The target is a thiol-disulfide isomerase or thioredoxin from Lentibacillus.

Target sequence: MKLRDQMPGLEGATDWLNSKPLSKTNWIGEVPVLVYFWSVSCETCKNAIPKLNQLYNSYDGRLAMIAVHMPRTQGDYERAEVRRSAEAHHISQPILIDNDHQLTSRFKTRYVPAFYLFDQDGRLRHKHSGHGGIRTLERRISKIITEIN

Starting minibinder, the first template: MDELIAKLYELLELFREAGDEVMYEQAKEFIEDVESLDSSLITDDEMEDYFDMYAEFLEEFKERNQ

The two are predicted to dock like this:
């Protein structure tokens, strides 16, 4: 994905946790969206999740957030394991289970964790992979939210 | 962009020489992300974010190896 690309569609999810199926049209024109990719087998992803939960809760609907589960190992395909891990790590944001790698392919995600930040018009403003850079991500989120005002 | 990529490859070599496999793999992933960006579309302000992430990598490496 390139900066300024439109947010890919969310179709083809294996399942959704913590919400009914959502569409990008739920947020375009309203709020910025952070899409992040994680796996049950990814310890660095799970280490980042507490901060992502804080961001989700602190913005209280002014930032939409979607946790896309990307399986990497055989155990990652188990929906019950995704649910158990999400509960253990207190993920309350919508979770998209991507067992067919539909979103992974559209986003061209290669590594987890991966972060894709879209502004309120659904245009990509920031992306990176790896558990580092969360402080920079927070700052970019704040700037985009300030721009709406 | 060329300056940032050059700095990141210097970090990659630093991390390899230190034997810090965790930081080395993260730097490789970050370089791939930066190389995938279209430099004609990135603003100076957005480019500064990636330089700030470079600084975060260096800070984390120093903490881990001190």
């Amino acid at each position: 994905m390139k900066l300024r690309d439109q947010m890919p569609g969310l179709e083809g999810a294996t399942d959704w946790l913590n919400s009914k199926p959502l569409s990008k049209t739920n947020w375009i024109g309203e709020v910025p969206v952070l899409v992040y990719f994680w796996s049950v087998s990814c310890e660095t992803c799970k280490n980042a999740i507490p901060k992502l939960n804080q961001l989700y809760n602190s913005y209280d609907g002014r930032l939409a957030m979607i946790a896309v589960h990307m399986p990497r190992t055989q155990g990652d395909y188990e929906r019950a394991e995704v649910r158990r891990s999400a509960e253990a790590h207190h993920i309350s944001q919508p979770i998209l289970i991507d067992n067919d790698h539909q979103l992974t392919s559209r986003f061209k995600t290669r590594y987890v964790p991966a972060f894709y930040l879209f502004d309120q018009d659904g245009r990509l403003r920031h992306k990176h992979s790896g558990h580092g850079g969360i402080r920079t991500l927070e700052r970019r989120i704040s700037k985009i939210i300030t721009e709406i005002n | 962009m060329d300056e940032l990529i050059a700095k990141l490859y210097e970090l990659l070599e630093l991390f390899r020489e230190a034997g810090d496999e965790v930081m080395y793999e993260q730097a490789k992933e970050f370089i791939e992300d930066v190389e995938s960006l279209d430099s004609s579309l990135i603003t100076d302000d957005e480019m500064e974010d990636y330089f700030d992430m470079y600084a975060e990598f260096l800070e984390e490496f120093k903490e881990r190896n001190q």

Every structure and outcome described here comes from a model's prediction, and none from an experiment.

## Mutant 1: E29L+L41Y+M53S

E29L+L41Y+M53S is predicted to weaken binding, so the template stays. In the binder's third helix, Met53 lies against the target's His128, Gly133 and Thr136, whereas serine offers only a hydrogen bond to Thr136. Leu29, in the second helix, keeps contact with target Tyr111 and adds Ser129, while loop position 41 remains peripheral. Lost methionine packing is a plausible cause, though the three changes cannot be separated.

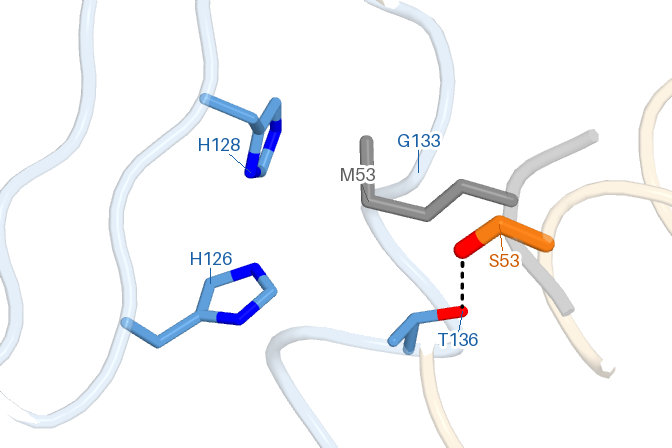
M53S near His126, His128, Gly133 and Thr136, with the old side chain gray, the new one orange and these target residues blue. Only one of the repeated predictions is pictured each time, with dashes for its possible hydrogen bonds; the description keeps to bonds found in a majority of the models.

## Mutant 2: D45E

D45E is predicted to be tolerated, without gain, and is not kept. Glutamate preserves this third-helix position's salt bridges to target Arg140 and Lys143. The longer side chain also rests against Arg140 but approaches the target's Glu147, so repulsion may offset the added contact.

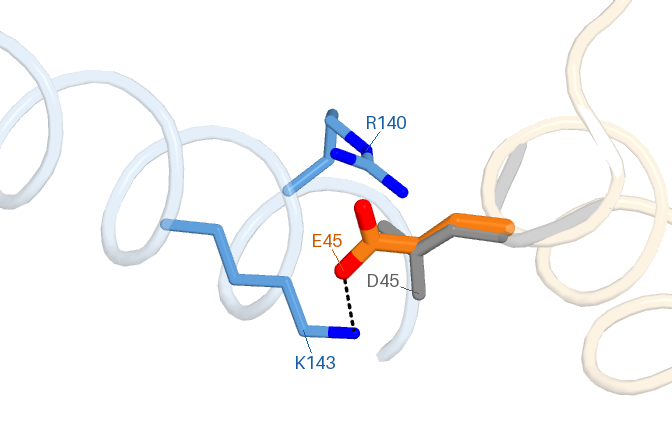
D45E beside target Arg140 and Lys143.

## Mutant 3: E56R

E56R is predicted to impair binding severely and is discarded. The binder's Glu56 hydrogen-bonds to the backbone of target Gly133 and Thr136, and to the Thr136 side chain, at the start of a target helix. Such sites expose backbone NH groups that suit a carboxylate. Arginine cannot accept those bonds and would bring positive charge near target Arg135, which may explain why the mutant cannot be placed reliably.

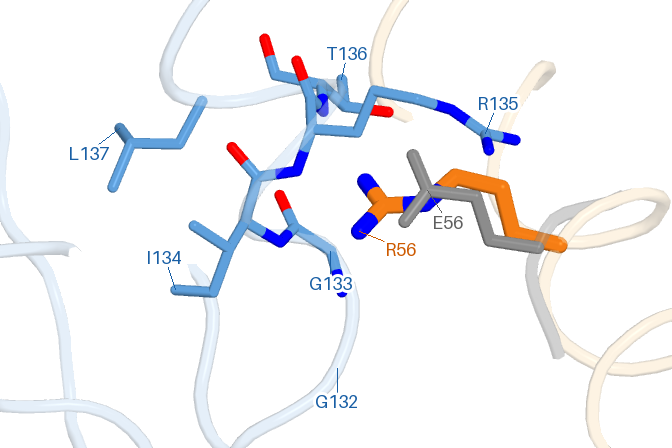
E56R laid onto the template's pose, with target residues Gly132 through Leu137.

## Mutant 4: E29L+E32D+E46L

E29L+E32D+E46L is inferior by the score, and the template stands. The binder settles in a different pose. Leu46 touches target Leu3 and Arg4 but cannot replace glutamate's salt bridges to Arg4 and Arg125. Asp32 loses hold of target Arg110 and Tyr111, and Leu29 only grazes Ser129. With the pose altered, no single loss can be blamed.

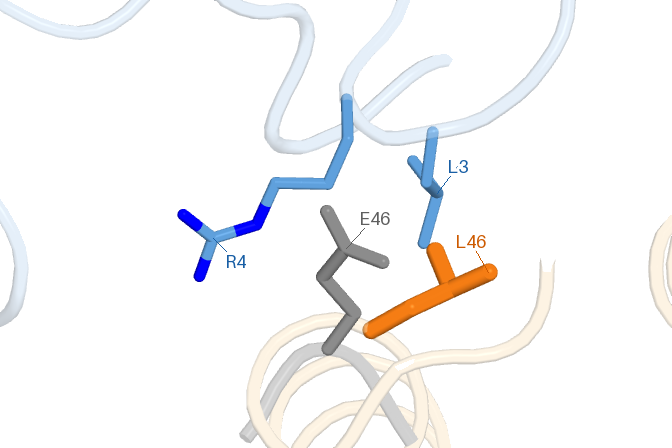
E46L near target Leu3 and Arg4, with the old binder laid onto the new pose.

## Mutant 5: I42V

I42V leaves predicted binding about the same and is not adopted. Shortening this binder loop residue removes its contact with target Leu3, while several second-helix contacts rearrange. The Ile42 contact therefore seems dispensable, or easily compensated.

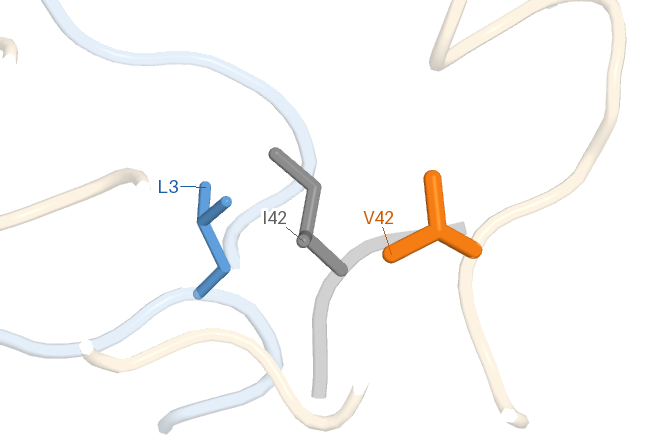
I42V beside target Leu3.

## Mutant 6: D49L

D49L is expected to hurt binding and is dropped. Asp49, in the binder's third helix, sits against target Thr136 and forms a salt bridge with Arg140. With leucine, no dependable bound arrangement emerges. The two side chains are similarly shaped, which suggests that charge is what matters beside this basic target helix.

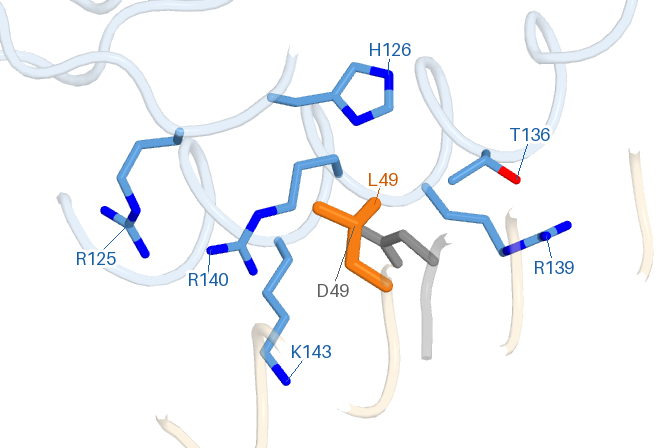
D49L among target Arg125, His126, Thr136, Arg139, Arg140 and Lys143.

## Mutant 7: Q26D+D38I+Y50N

Q26D+D38I+Y50N is predicted to be highly damaging and is rejected. In the template, Gln26 hydrogen-bonds to target His131, Asp38 touches target Lys2, and Tyr50 lies against target His126 while bonding to the Lys127 backbone. Asparagine lacks tyrosine's reach and ring, but the mutant's placement is too uncertain to show which change matters.

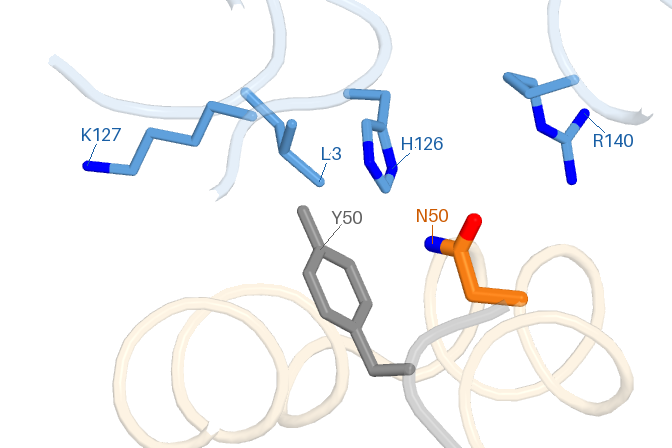
Y50N laid onto the template's pose, with target Leu3, His126, Lys127 and Arg140.

## Mutant 8: D38E

With D38E, predicted binding is essentially unchanged, and the template stays. The longer loop residue turns a simple contact with target Lys2 into a salt bridge. Ion pairs between flexible side chains often return little once water is displaced and motion is restricted, which may be the case here.

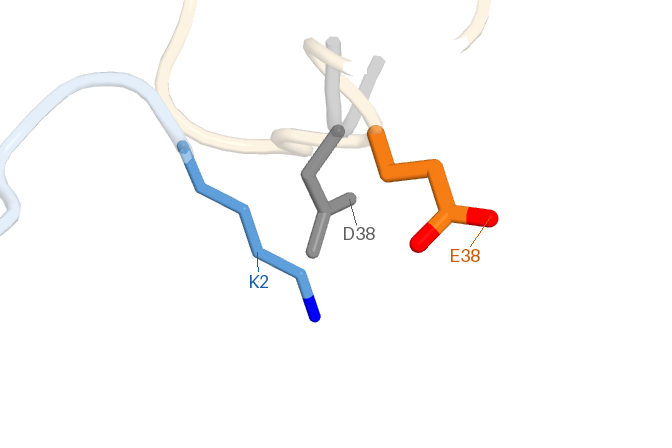
D38E beside target Lys2.

## Mutant 9: E32P+D52L+E56R

E32P+D52L+E56R is far inferior by the score and is set aside. It removes the acids that pair with target Arg110 and Arg139, puts a proline inside the binder's second helix, and yields no trustworthy pose. E56R was very damaging alone and could suffice to explain this, so little can be concluded about the other two changes.

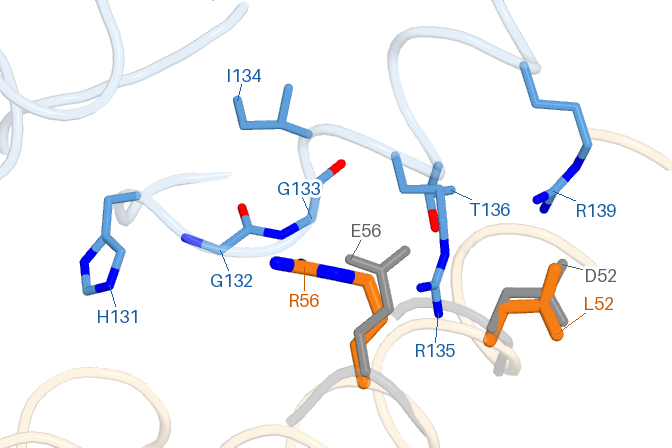
E56R and D52L laid onto the template's pose, with target His131 through Thr136 and Arg139.

## Mutant 10: Q26M

Q26M is predicted to improve binding and becomes the template. This second-helix position gives up its hydrogen bond to target His131 and instead nestles against Tyr111, Ser129 and Gly130. A flexible, nonpolar side chain probably suits that surface of aromatic ring and backbone. Nearby, binder Glu25 takes over from Glu32 in bonding to target Tyr111, and binder Glu29 gains a hydrogen bond to Ser129.

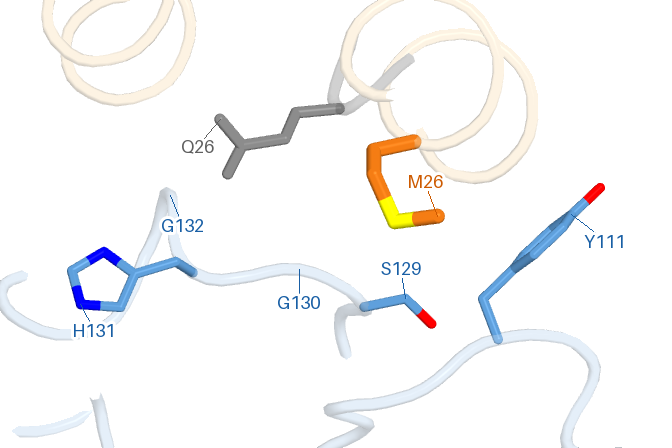
Q26M with target Tyr111 and Ser129 through Gly132.

## Mutant 11: E25M+D33F+L37V

E25M+D33F+L37V is predicted to strengthen binding, and all three changes are carried forward. Binder position 33 trades a salt bridge with target Lys127 for packing against Lys2, Leu3 and Lys127. Lysines have long hydrocarbon stems, so even a basic patch can accommodate a phenyl ring. Met25 stays on target Tyr111 without the hydrogen bond, and Val37 keeps the Leu3 contact. Broader nonpolar contact is a likely explanation, though no change is tested alone.

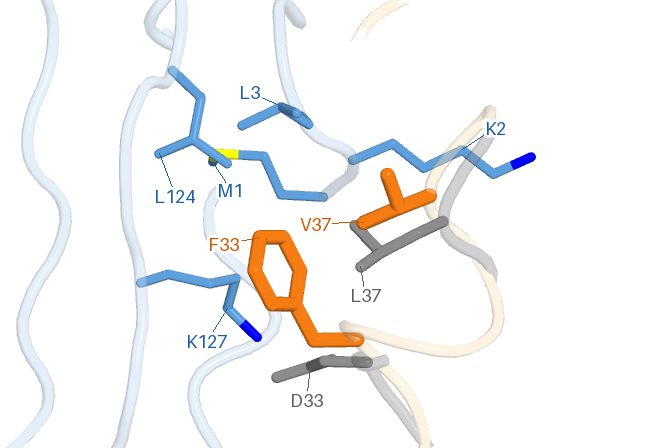
D33F and L37V with target Met1, Lys2, Leu3, Leu124 and Lys127.

## Mutant 12: S36L+D45F+E59D

S36L+D45F+E59D is expected to hurt binding badly and is not kept. Leu36 touches target Lys2 as serine did. Phe45, however, loses the backbone hydrogen bond to target Arg140 and only brushes it and Leu3, while the shorter Asp59 no longer pairs with target Arg135. Weakened attachment at two points on the same target helix probably outweighs the contacts that binder Glu46 and Asp49 gain with Arg140.

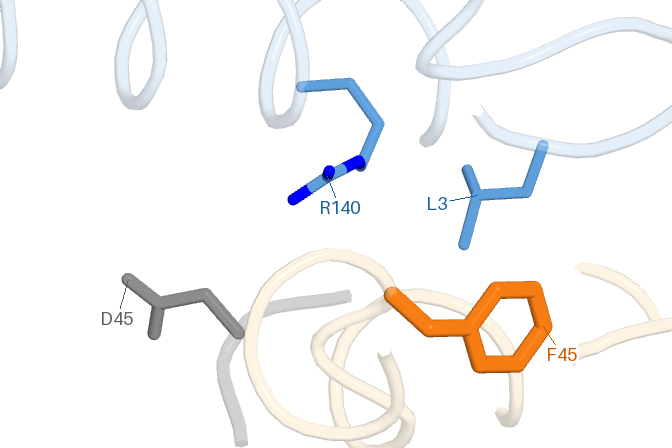
D45F near target Leu3 and Arg140, with the old binder laid onto the new pose.

## Mutant 13: E59M

E59M is predicted to weaken binding, so Glu59 stays. Its salt bridge with target Arg135 disappears, and methionine finds no lasting partner. Together with the lost contact of Asp59 in the previous mutant, this suggests that the position needs both negative charge and reach.

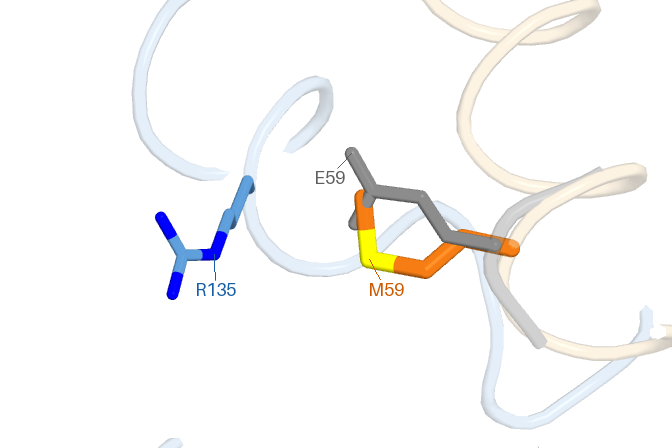
E59M beside target Arg135.

## Mutant 14: E10S+L41E+E46D

E10S+L41E+E46D comes out about level with the template and is not adopted. Binder position 10, in the first helix, makes no steady contact either way. Asp46 leaves target Arg4 and Arg125 for Arg140, while Glu41 picks up a salt bridge to Arg4. The charge pairs seem to be redistributed with little net effect.

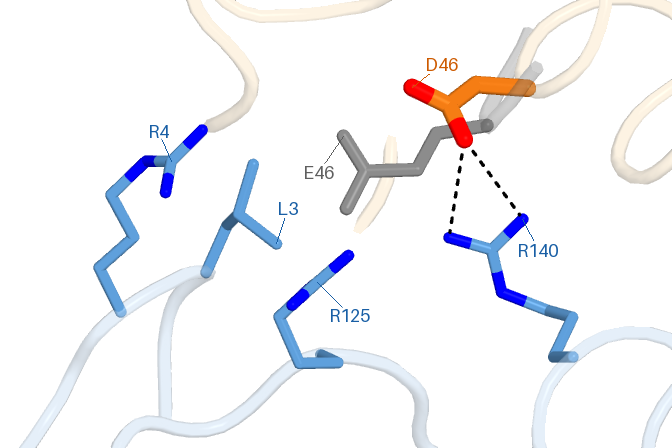
E46D among target Leu3, Arg4, Arg125 and Arg140.

## Mutant 15: D52Q+M53Q+E60L

D52Q+M53Q+E60L is predicted to impair binding greatly and is discarded. The pose changes, and both glutamines end up by target His131. Gone are the salt bridge from Asp52 to target Arg139 and the fit of Met53 against target His126, His128, Gly133 and Thr136. Leu60 also loses the target's His131 and Gly132. A polar replacement for Met53 again accompanies a setback, although again among other changes.

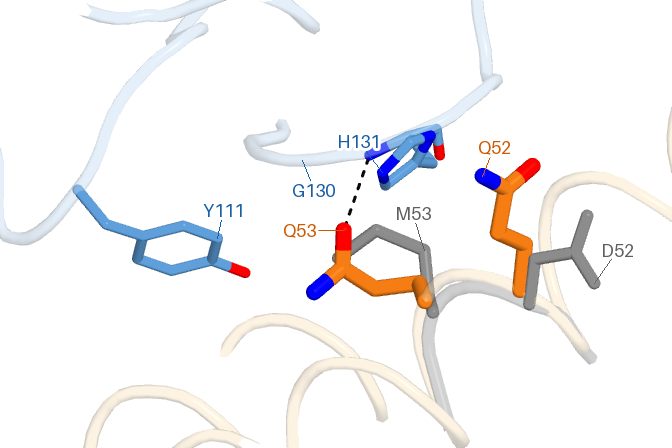
M53Q and D52Q near target Tyr111, Gly130 and His131, with the old binder laid onto the new pose.

## Mutant 16: E56I

E56I is inferior by the score, and the template is retained. Isoleucine touches target Gly132 and Gly133 but cannot reproduce glutamate's hydrogen bonds to the backbone from Gly133 through Thr136. The binder's Met53 also loses some packing, and Glu59 loses its salt bridge. With both arginine and isoleucine disfavored, the carboxylate appears to anchor this part of the third helix.

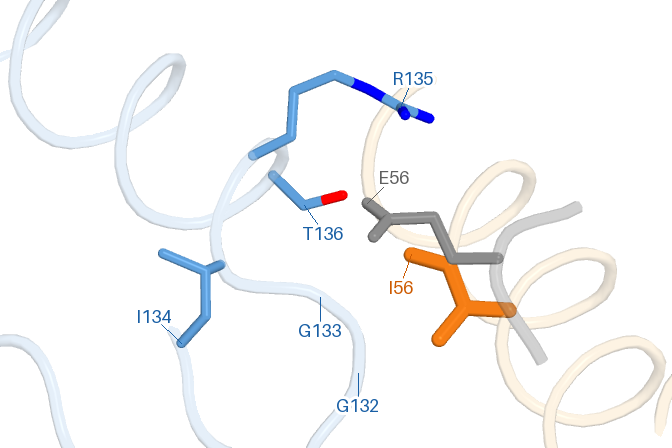
E56I with target residues Gly132 through Thr136.

## Mutant 17: E32T+D45L+E46Q

E32T+D45L+E46Q is predicted to be very damaging and is dropped. The template's Glu32 pairs with target Arg110, its Asp45 has a backbone hydrogen bond to target Arg140, and its Glu46 pairs with target Arg4 and Arg125. The mutant has no well-defined placement, plausibly because removing all three acids spoils the charge match with this basic surface.

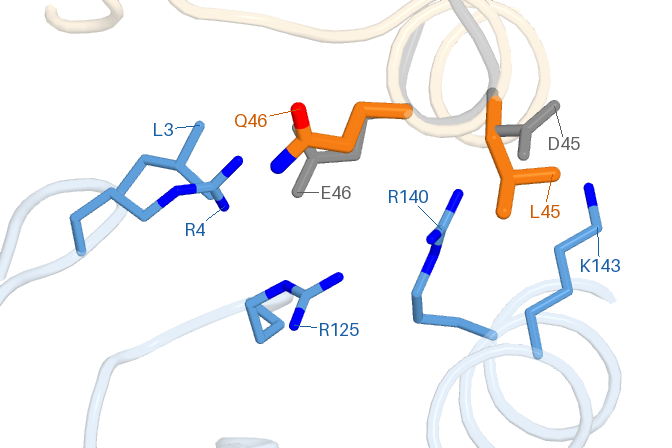
E46Q and D45L laid onto the template's pose, with target Leu3, Arg4, Arg125, Arg140 and Lys143.

## Mutant 18: L4A+S36E+E60V

L4A+S36E+E60V is predicted to be advantageous and becomes the template. Binder Ala4 has no steady target contact, and Glu36 touches target Lys2 as serine did. Val60 stays against target His131 but loses Gly132 and the hydrogen bond to its backbone. Elsewhere, binder Asp45 gains a salt bridge to target Arg140, and Asp52 meets target Thr136. The changed residues' own contacts do not explain the gain.

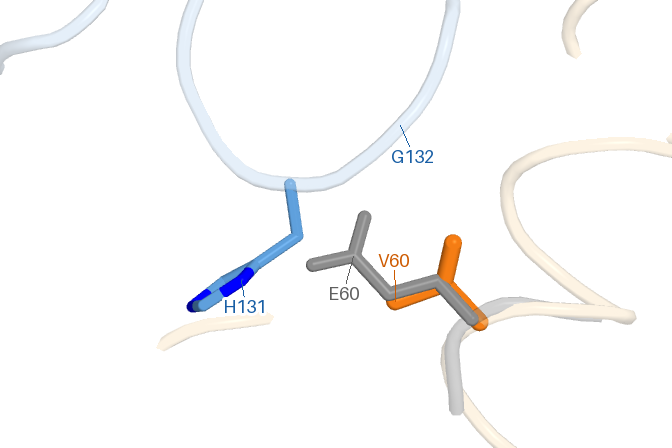
E60V beside target His131 and Gly132.

## Mutant 19: E32K

E32K is predicted to be tolerated, with no clear benefit, and is not kept. A salt bridge with target Arg110 gives way to neighboring positive charges, and binder Glu29 loses its hydrogen bond to target Ser129. That even a charge reversal makes so little difference suggests that this pair contributes little.

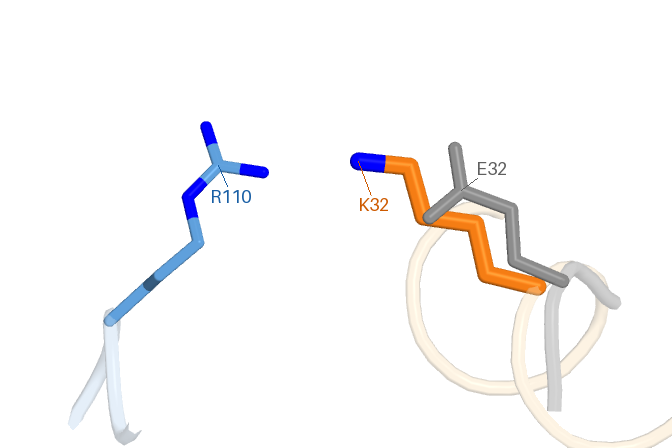
E32K beside target Arg110.

## The final design

The best design is mutant 18, which carries L4A+E25M+Q26M+D33F+S36E+L37V+E60V relative to the start. It is far superior to the starting design by the score, and its interface is predicted with confidence.

Final sequence: MDEAIAKLYELLELFREAGDEVMYMMAKEFIEFVEEVDSSLITDDEMEDYFDMYAEFLEVFKERNQ

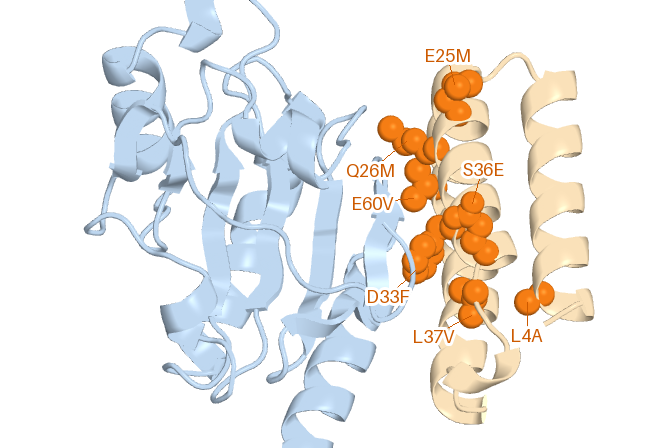
The final complex, with the target pale blue, the binder pale orange and side chains that differ from the start as orange spheres.

## What this target wants

The predictions favor an acidic third helix facing the target's arginines and Lys143. Single changes give the clearest support for binder Glu56, bonded to the backbone at the start of a target helix, Asp49, paired with target Arg140, and Glu59, reaching target Arg135. Combined changes suggest, less firmly, keeping acids at binder positions 45, 46 and 52, and keeping Met53 against target His126, His128, Gly133 and Thr136.

On the second helix, the predictions favor nonpolar packing: Met26 beside target Gly130 and His131 and, as part of a group with Met25 and the loop's Val37, Phe33 against target Lys2, Leu3, Leu124 and Lys127. Binder positions 32, 38 and 42 tolerate the single changes tried, and an extra salt bridge is no guarantee of better predicted binding. The changes to avoid are neutralizing or reversing the anchoring acids and, probably, shortening Glu59 or making position 53 polar.